Engineer: The target is a LuxR C-terminal-related transcriptional regulator from Pontiella sp., or possibly one domain of it. The site covers helices and a short loop, and the binder is a nanobody, numbered sequentially along its chain.

Target: MSEITATERTMLSLIGAGLEKRAIAKQLRSNVLMVAFRQRRLYKKLGVPNAPAAVHYAFKNGLLPD

Starting nanobody: QVQLVESGGGLVQAGGSLRLSCAASGYTIRRLYVGWYRQAPGKERELVAGIAAGSDDTYYADSVKGRFTISRDNAKNTVYLQMNSLKPEDTAVYYCAAQPESRPSPLYWGQGTQVTVSS

Structure prediction before any mutation:
Amino acid sequence: MSEITATERTMLSLIGAGLEKRAIAKQLRSNVLMVAFRQRRLYKKLGVPNAPAAVHYAFKNGLLPD
Amino acid sequence: QVQLVESGGGLVQAGGSLRLSCAASGYTIRRLYVGWYRQAPGKERELVAGIAAGSDDTYYADSVKGRFTISRDNAKNTVYLQMNSLKPEDTAVYYCAAQPESRPSPLYWGQGTQVTVSS
């Protein structure tokens, strides 16, 4: 499995908490444009098609707590 | 020095189409993440569509998905926004803006082009 960066792990946590892109961008001191593309890149890296699948994958593989 | 110039705005009837252009000079547009933003009077500027640096990955806001298409012509150093099935609520000033991946926000903004959709 490819190494998950600290920013990517934080993004997974925020996605799992149900935050929308605008809120994720605010937390990461970024913007919606970059969050959108970083999320897509992250999903490709994990081999999953969307946010629910990414969260499921993360819990199954120990990338997120419980 | 990087400059972005929008063109293609105008007045159009609901259901019509317009194609906006964002011509870049002073830098290779393919190396930047480019977004089309719009701002209607009294509203915050919002991201409408984006295209990734170095790839064909695109993003669309839900309000325009299926109606708008962003594209890039590297030979012309230009990014386009094809707007179809236009609605009065699409009325706004449209801006293109660009940023490298390392930046949290756009570094370069165009001056904007007015799009007005009449009912």

Analyst: Every structure and effect on binding here is predicted by computation, not measured.

Engineer: What happens with isoleucine in place of Asp57 in CDR2 and alanine in place of Pro104 in CDR3?

Analyst: That mutant comes out behind in the prediction. Ile57 still rests against target Phe37 but loses the salt bridge to target Lys44, while Ala104 keeps the backbone hydrogen bonds to target Asn31. The lost charge may be the cost, though neither swap is isolated.

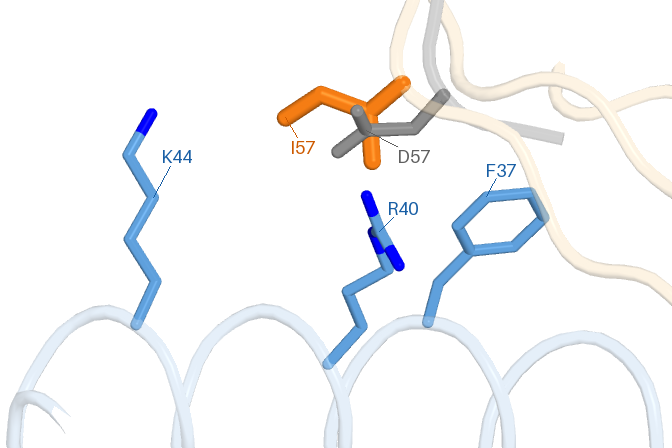
Isoleucine in place of Asp57, with the old side chain gray, the new one orange, and target Phe37, Arg40 and Lys44 blue. Here and below, any dashes link polar atoms that lie close in one sampled model; only those that persist from model to model count as bonds in the text.

Engineer: And arginine in place of Ala52 in CDR2, with alanine in place of Glu101 in CDR3?

Analyst: The modelled interface deteriorates sharply, and no reliable pose emerges. In the parent sequence, Ala52 sits against target Phe37 and Glu101 forms a salt bridge with target Arg41. Adding positive charge and removing negative charge probably both suit this basic surface poorly.

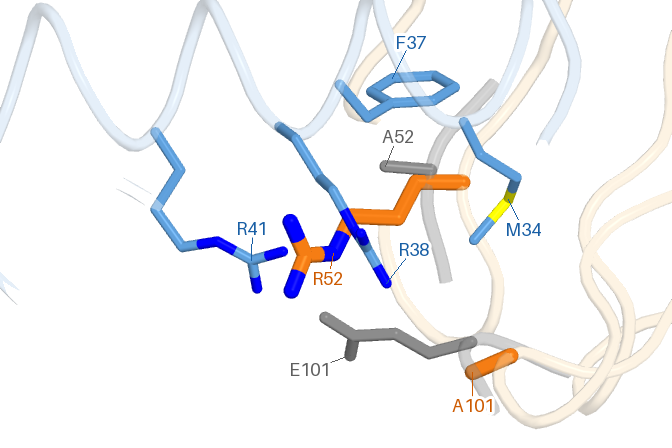
Arginine in place of Ala52 and alanine in place of Glu101, with target Met34, Phe37, Arg38 and Arg41.

Engineer: What about arginine in place of Tyr33 in CDR1, with glycine in place of Ala52?

Analyst: The pair is predicted to impair binding severely. Tyr33 ordinarily lies against target Met34 and Phe37 and hydrogen-bonds to target Arg41. The mutant's placement is uncertain, but both swaps plausibly strip packing from around Phe37.

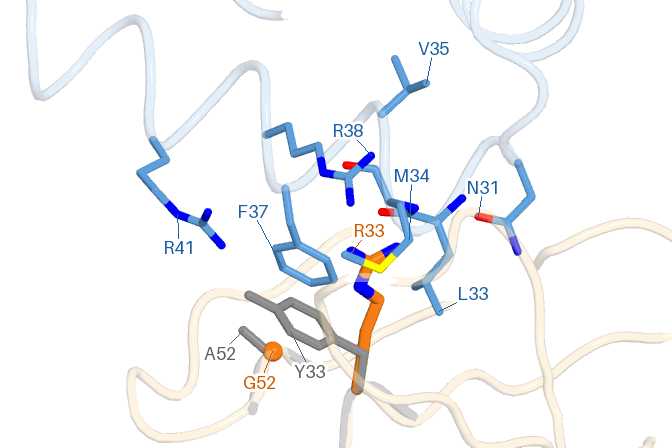
Arginine in place of Tyr33 and glycine in place of Ala52, overlaid on the parent pose with target Met34, Phe37 and Arg41.

Engineer: Asparagine in place of Gln99, in CDR3?

Analyst: The modelled interface improves, and this becomes the parent sequence. The shorter amide keeps its hydrogen bond to target Asn31 and its contact with target Met34, but leaves target Leu33. Binder Tyr33 now meets that leucine, and binder Tyr37 hydrogen-bonds to its backbone. The shortening may let these neighbours settle closer, although binder Asp57 and Glu101 lose some contacts.

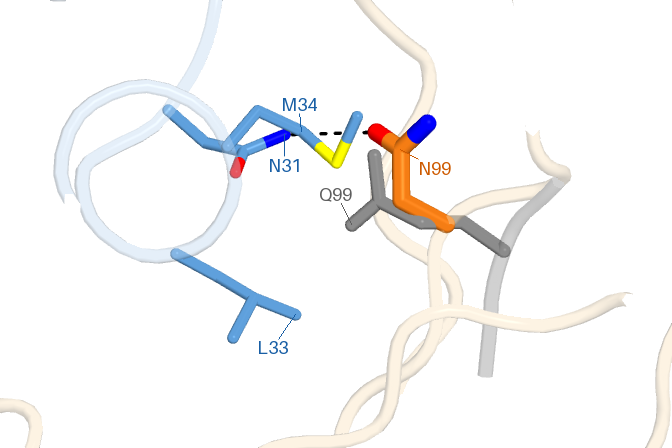
Asparagine in place of Gln99, with target Asn31, Leu33 and Met34.

Engineer: How does isoleucine in place of Ala52 fare?

Analyst: It comes out far behind in the prediction. Like alanine, it touches target Phe37, but binder Asp57 loses that ring and binder Tyr33 loses target Leu33. The branched side chain may wedge the surfaces apart.

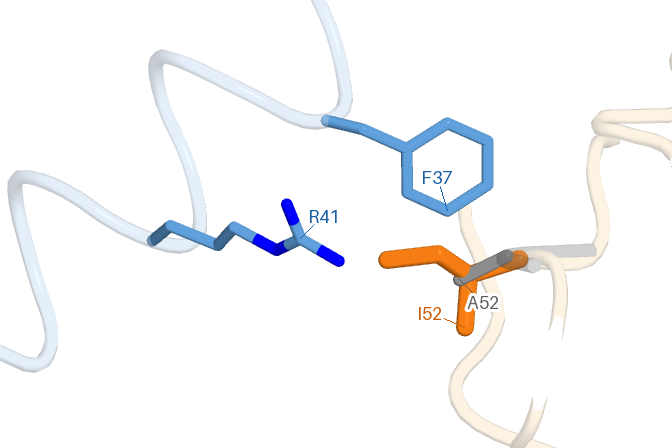
Isoleucine in place of Ala52, with target Phe37 and Arg41.

Engineer: Arginine in place of Tyr59, in CDR2?

Analyst: That is predicted to destabilize the complex greatly. Tyrosine lies across target Lys21, Ala36 and Phe37. Arginine retains much of the packing but brings positive charge near target Lys21 and Arg40, so repulsion is a likely cause.

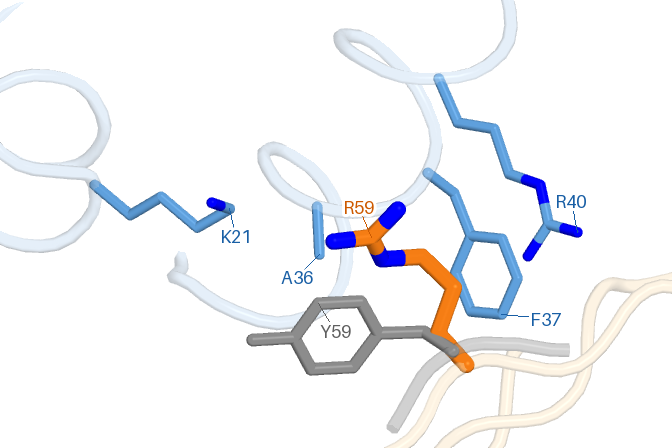
Arginine in place of Tyr59, with target Lys21, Ala36, Phe37 and Arg40.

Engineer: And aspartate in place of Pro104?

Analyst: The mutant falls far behind in the prediction, without a dependable pose. Proline's backbone hydrogen-bonds to target Ser30 and Asn31, and its rigid ring may help shape CDR3 for those bonds.

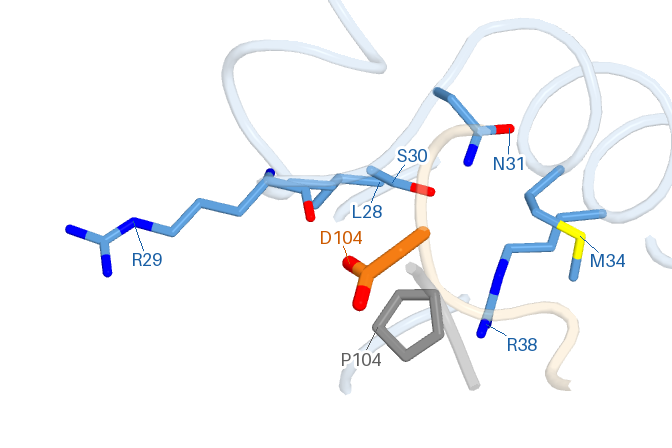
Aspartate in place of Pro104, overlaid on the parent pose with target Arg29, Ser30 and Asn31.

Engineer: What of phenylalanine in place of Val34 in CDR1, with tryptophan in place of Asp57?

Analyst: Together they are predicted to impair binding heavily. Binder position 34 only grazes target Leu33 either way. Tryptophan lies against target Phe37 and Arg40 but forfeits aspartate's salt bridges to target Arg40 and Lys44. That loss may matter, as may the added bulk at either position.

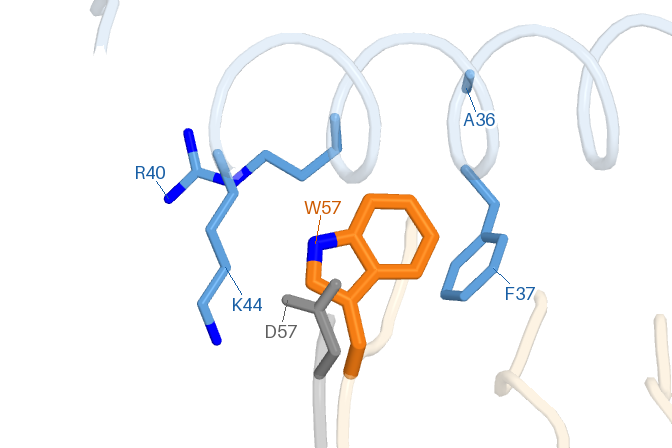
Tryptophan in place of Asp57, with target Phe37, Arg40 and Lys44.

Engineer: Leucine in place of Tyr33, with aspartate in place of Thr58 in CDR2?

Analyst: The modelled interface deteriorates greatly. Leucine still meets target Leu33, Met34 and Phe37 but cannot hydrogen-bond to target Arg41. Asp58 preserves the backbone hydrogen bond to target Arg40, so the missing tyrosine hydroxyl is a suspect, though an unproven one.

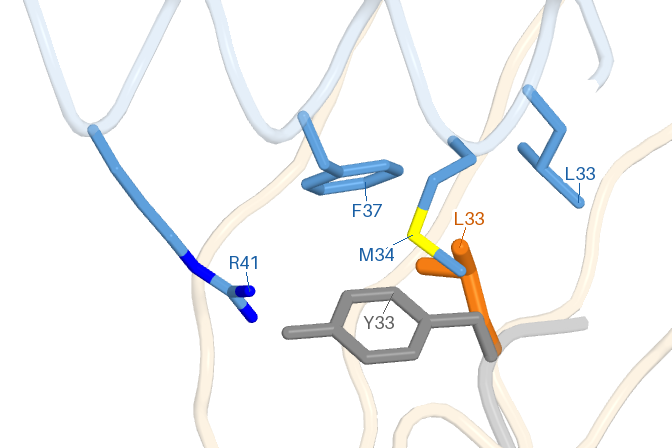
Leucine in place of Tyr33, with target Leu33, Met34, Phe37 and Arg41.

Engineer: What does aspartate in place of Gly50 do, in CDR2?

Analyst: It is predicted to destabilize the complex severely, leaving the pose unresolved. Glycine just brushes target Leu33 and Phe37. A carboxylate there would probably be crowded and shielded from water by these hydrophobic residues.

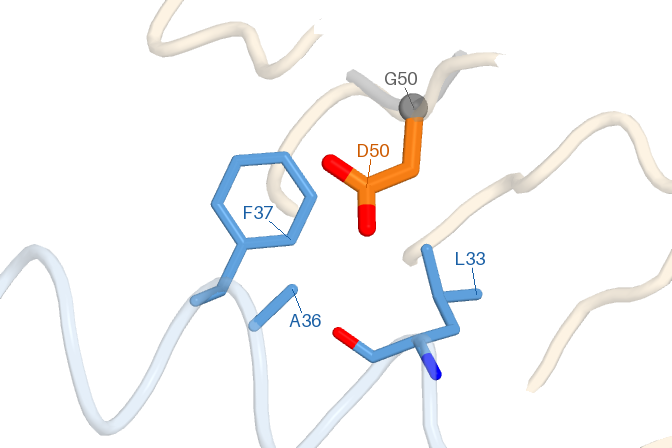
Aspartate in place of Gly50, overlaid on the parent pose with target Leu33, Ala36 and Phe37.

Engineer: Glutamine in place of Thr58, with arginine in place of Pro106 in CDR3?

Analyst: This mutant comes out ahead in the prediction and becomes the parent sequence. Position 58 keeps its backbone hydrogen bond to target Arg40. Arg106 grazes target Asn31, whereas proline had no steady contact, and binder Ser105 gains a hydrogen bond to the backbone of target Arg29. Removing proline may free the loop to reach it.

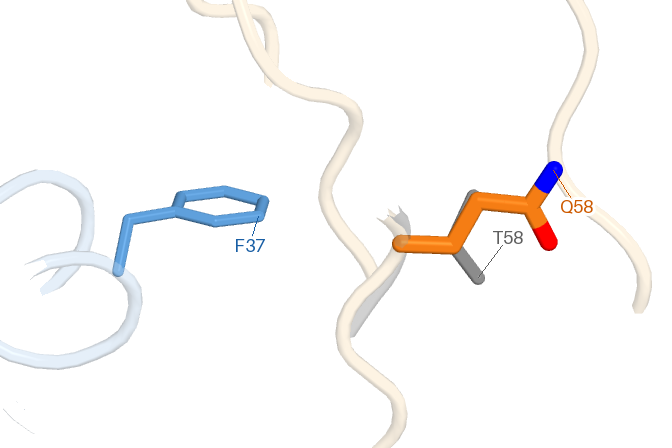
Glutamine in place of Thr58, with target Phe37.

Engineer: And serine in place of Arg30 in CDR1, with threonine in place of Gln58?

Analyst: Predicted binding is essentially unchanged, so the parent sequence stays. Binder position 30 has no lasting contact either way, and the backbone bond from position 58 to target Arg40 persists. This hints that Arg106 mattered more than Gln58, though the accompanying swap prevents a clean comparison.

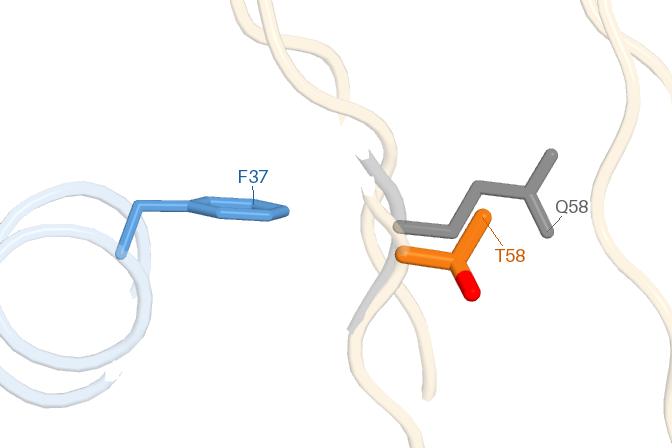
Threonine in place of Gln58, with target Phe37.

Engineer: Methionine in place of Gly50, with tryptophan in place of Asp57?

Analyst: The pair lands far behind in the prediction and cannot be placed reliably. Methionine may crowd target Leu33 and Phe37, while tryptophan removes the charge that paired with target Arg40.

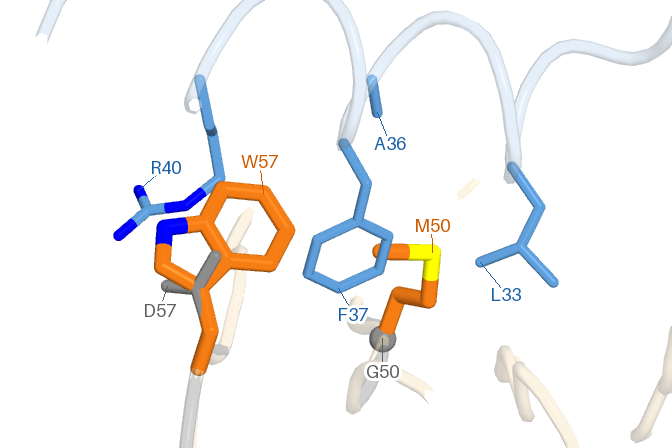
Methionine in place of Gly50 and tryptophan in place of Asp57, overlaid on the parent pose with target Leu33, Phe37 and Arg40.

Engineer: How about asparagine in place of Leu107, in CDR3?

Analyst: The modelled interface deteriorates sharply. Leucine rests against target Asn31, which asparagine hardly reaches. Binder Asn99 loses its hydrogen bond to that residue, and binder Ser105 its bond to target Arg29, suggesting that leucine braces the loop.

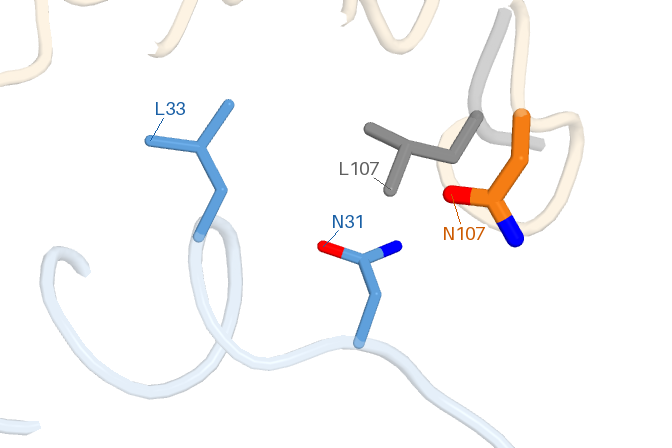
Asparagine in place of Leu107, with target Asn31 and Leu33.

Engineer: Alanine in place of Tyr33, with tryptophan in place of Ser105 in CDR3?

Analyst: These are predicted to impair binding greatly, and the pose is uncertain. Alanine lacks the ring that covered target Leu33, Met34 and Phe37, and tryptophan may be too large for serine's spot beside target Arg29 and Ser30. Either could be responsible.

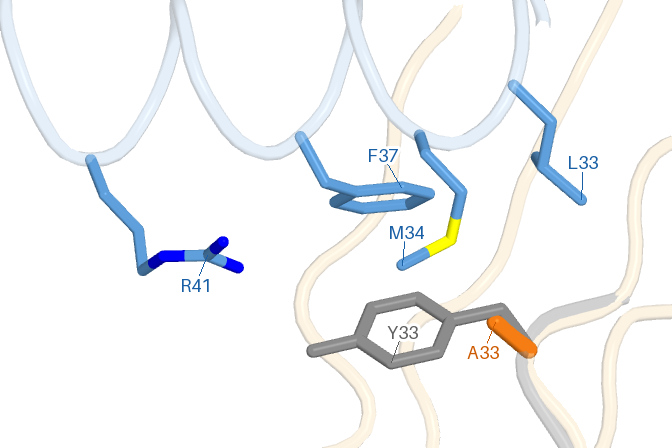
Alanine in place of Tyr33, overlaid on the parent pose with target Leu33, Met34, Phe37 and Arg41.

Engineer: What about aspartate in place of Gly50 on the current parent sequence?

Analyst: It again comes out far behind in the prediction, with no trustworthy pose. The intervening swaps apparently make a charge beside target Leu33 and Phe37 no easier to accommodate.

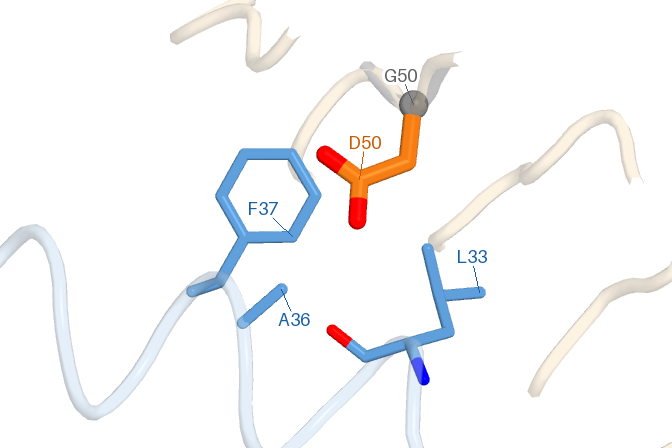
Aspartate in place of Gly50, overlaid on the current parent pose with target Leu33, Ala36 and Phe37.

Engineer: And phenylalanine in place of Ala97, at the base of CDR3?

Analyst: That swap is predicted to destabilize the complex strongly. The ring presses on target Leu33, which alanine only skimmed, but binder Tyr37 and Ser105 lose their hydrogen bonds to the target backbone. The extra bulk seems to displace more useful contacts.

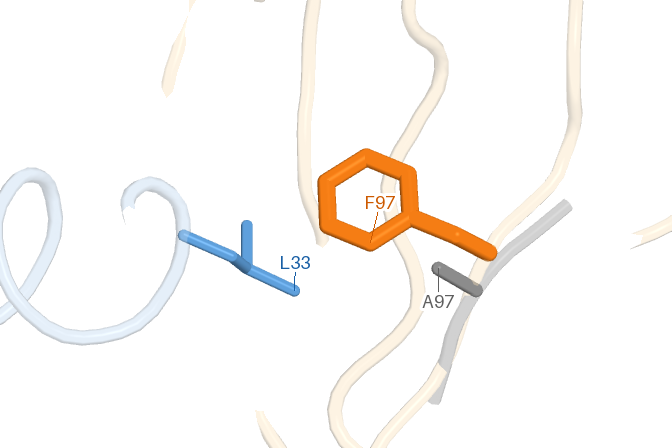
Phenylalanine in place of Ala97, with target Leu33.

Engineer: Which design is best overall?

Analyst: The one with glutamine in place of Thr58, asparagine in place of Gln99 and arginine in place of Pro106. It comes out far ahead of the start in the prediction, with moderate confidence in its interface.

Final nanobody: QVQLVESGGGLVQAGGSLRLSCAASGYTIRRLYVGWYRQAPGKERELVAGIAAGSDDQYYADSVKGRFTISRDNAKNTVYLQMNSLKPEDTAVYYCAANPESRPSRLYWGQGTQVTVSS

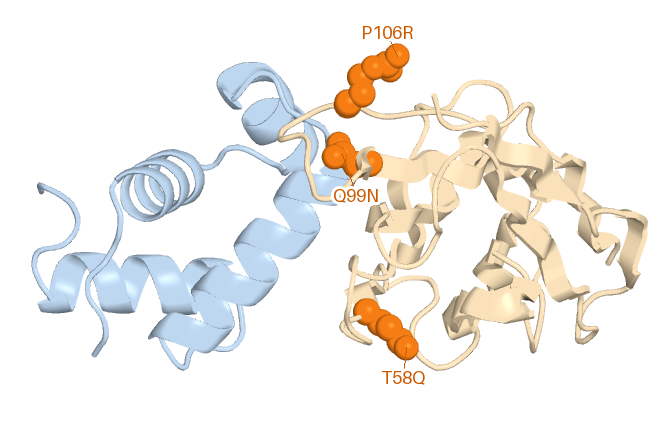
The final complex, with the target pale blue, the binder pale orange and the changed side chains as orange spheres.

Engineer: So what does this target want from a binder?

Analyst: The predictions favor a close fit around target Leu33, Met34 and Phe37. On the binder, that means aromatic Tyr33 and Tyr59, hydrophobic Leu47 in the framework, and small residues at 50, 52 and 97. Acidic binder residues complement the basic rim, with Asp57 meeting target Arg40 and Glu44 meeting target Arg22, though Tyr33 and Asp57 are never swapped alone, and Glu44 and Leu47 never at all.

In CDR3, they favor a short amide at 99, proline at 104, a small hydrogen-bonding residue at 105, leucine at 107 and probably arginine over proline at 106. They disfavor positive charge near target Lys21 and Arg40, a carboxylate against the hydrophobic patch, and added bulk that costs hydrogen bonds to the target backbone.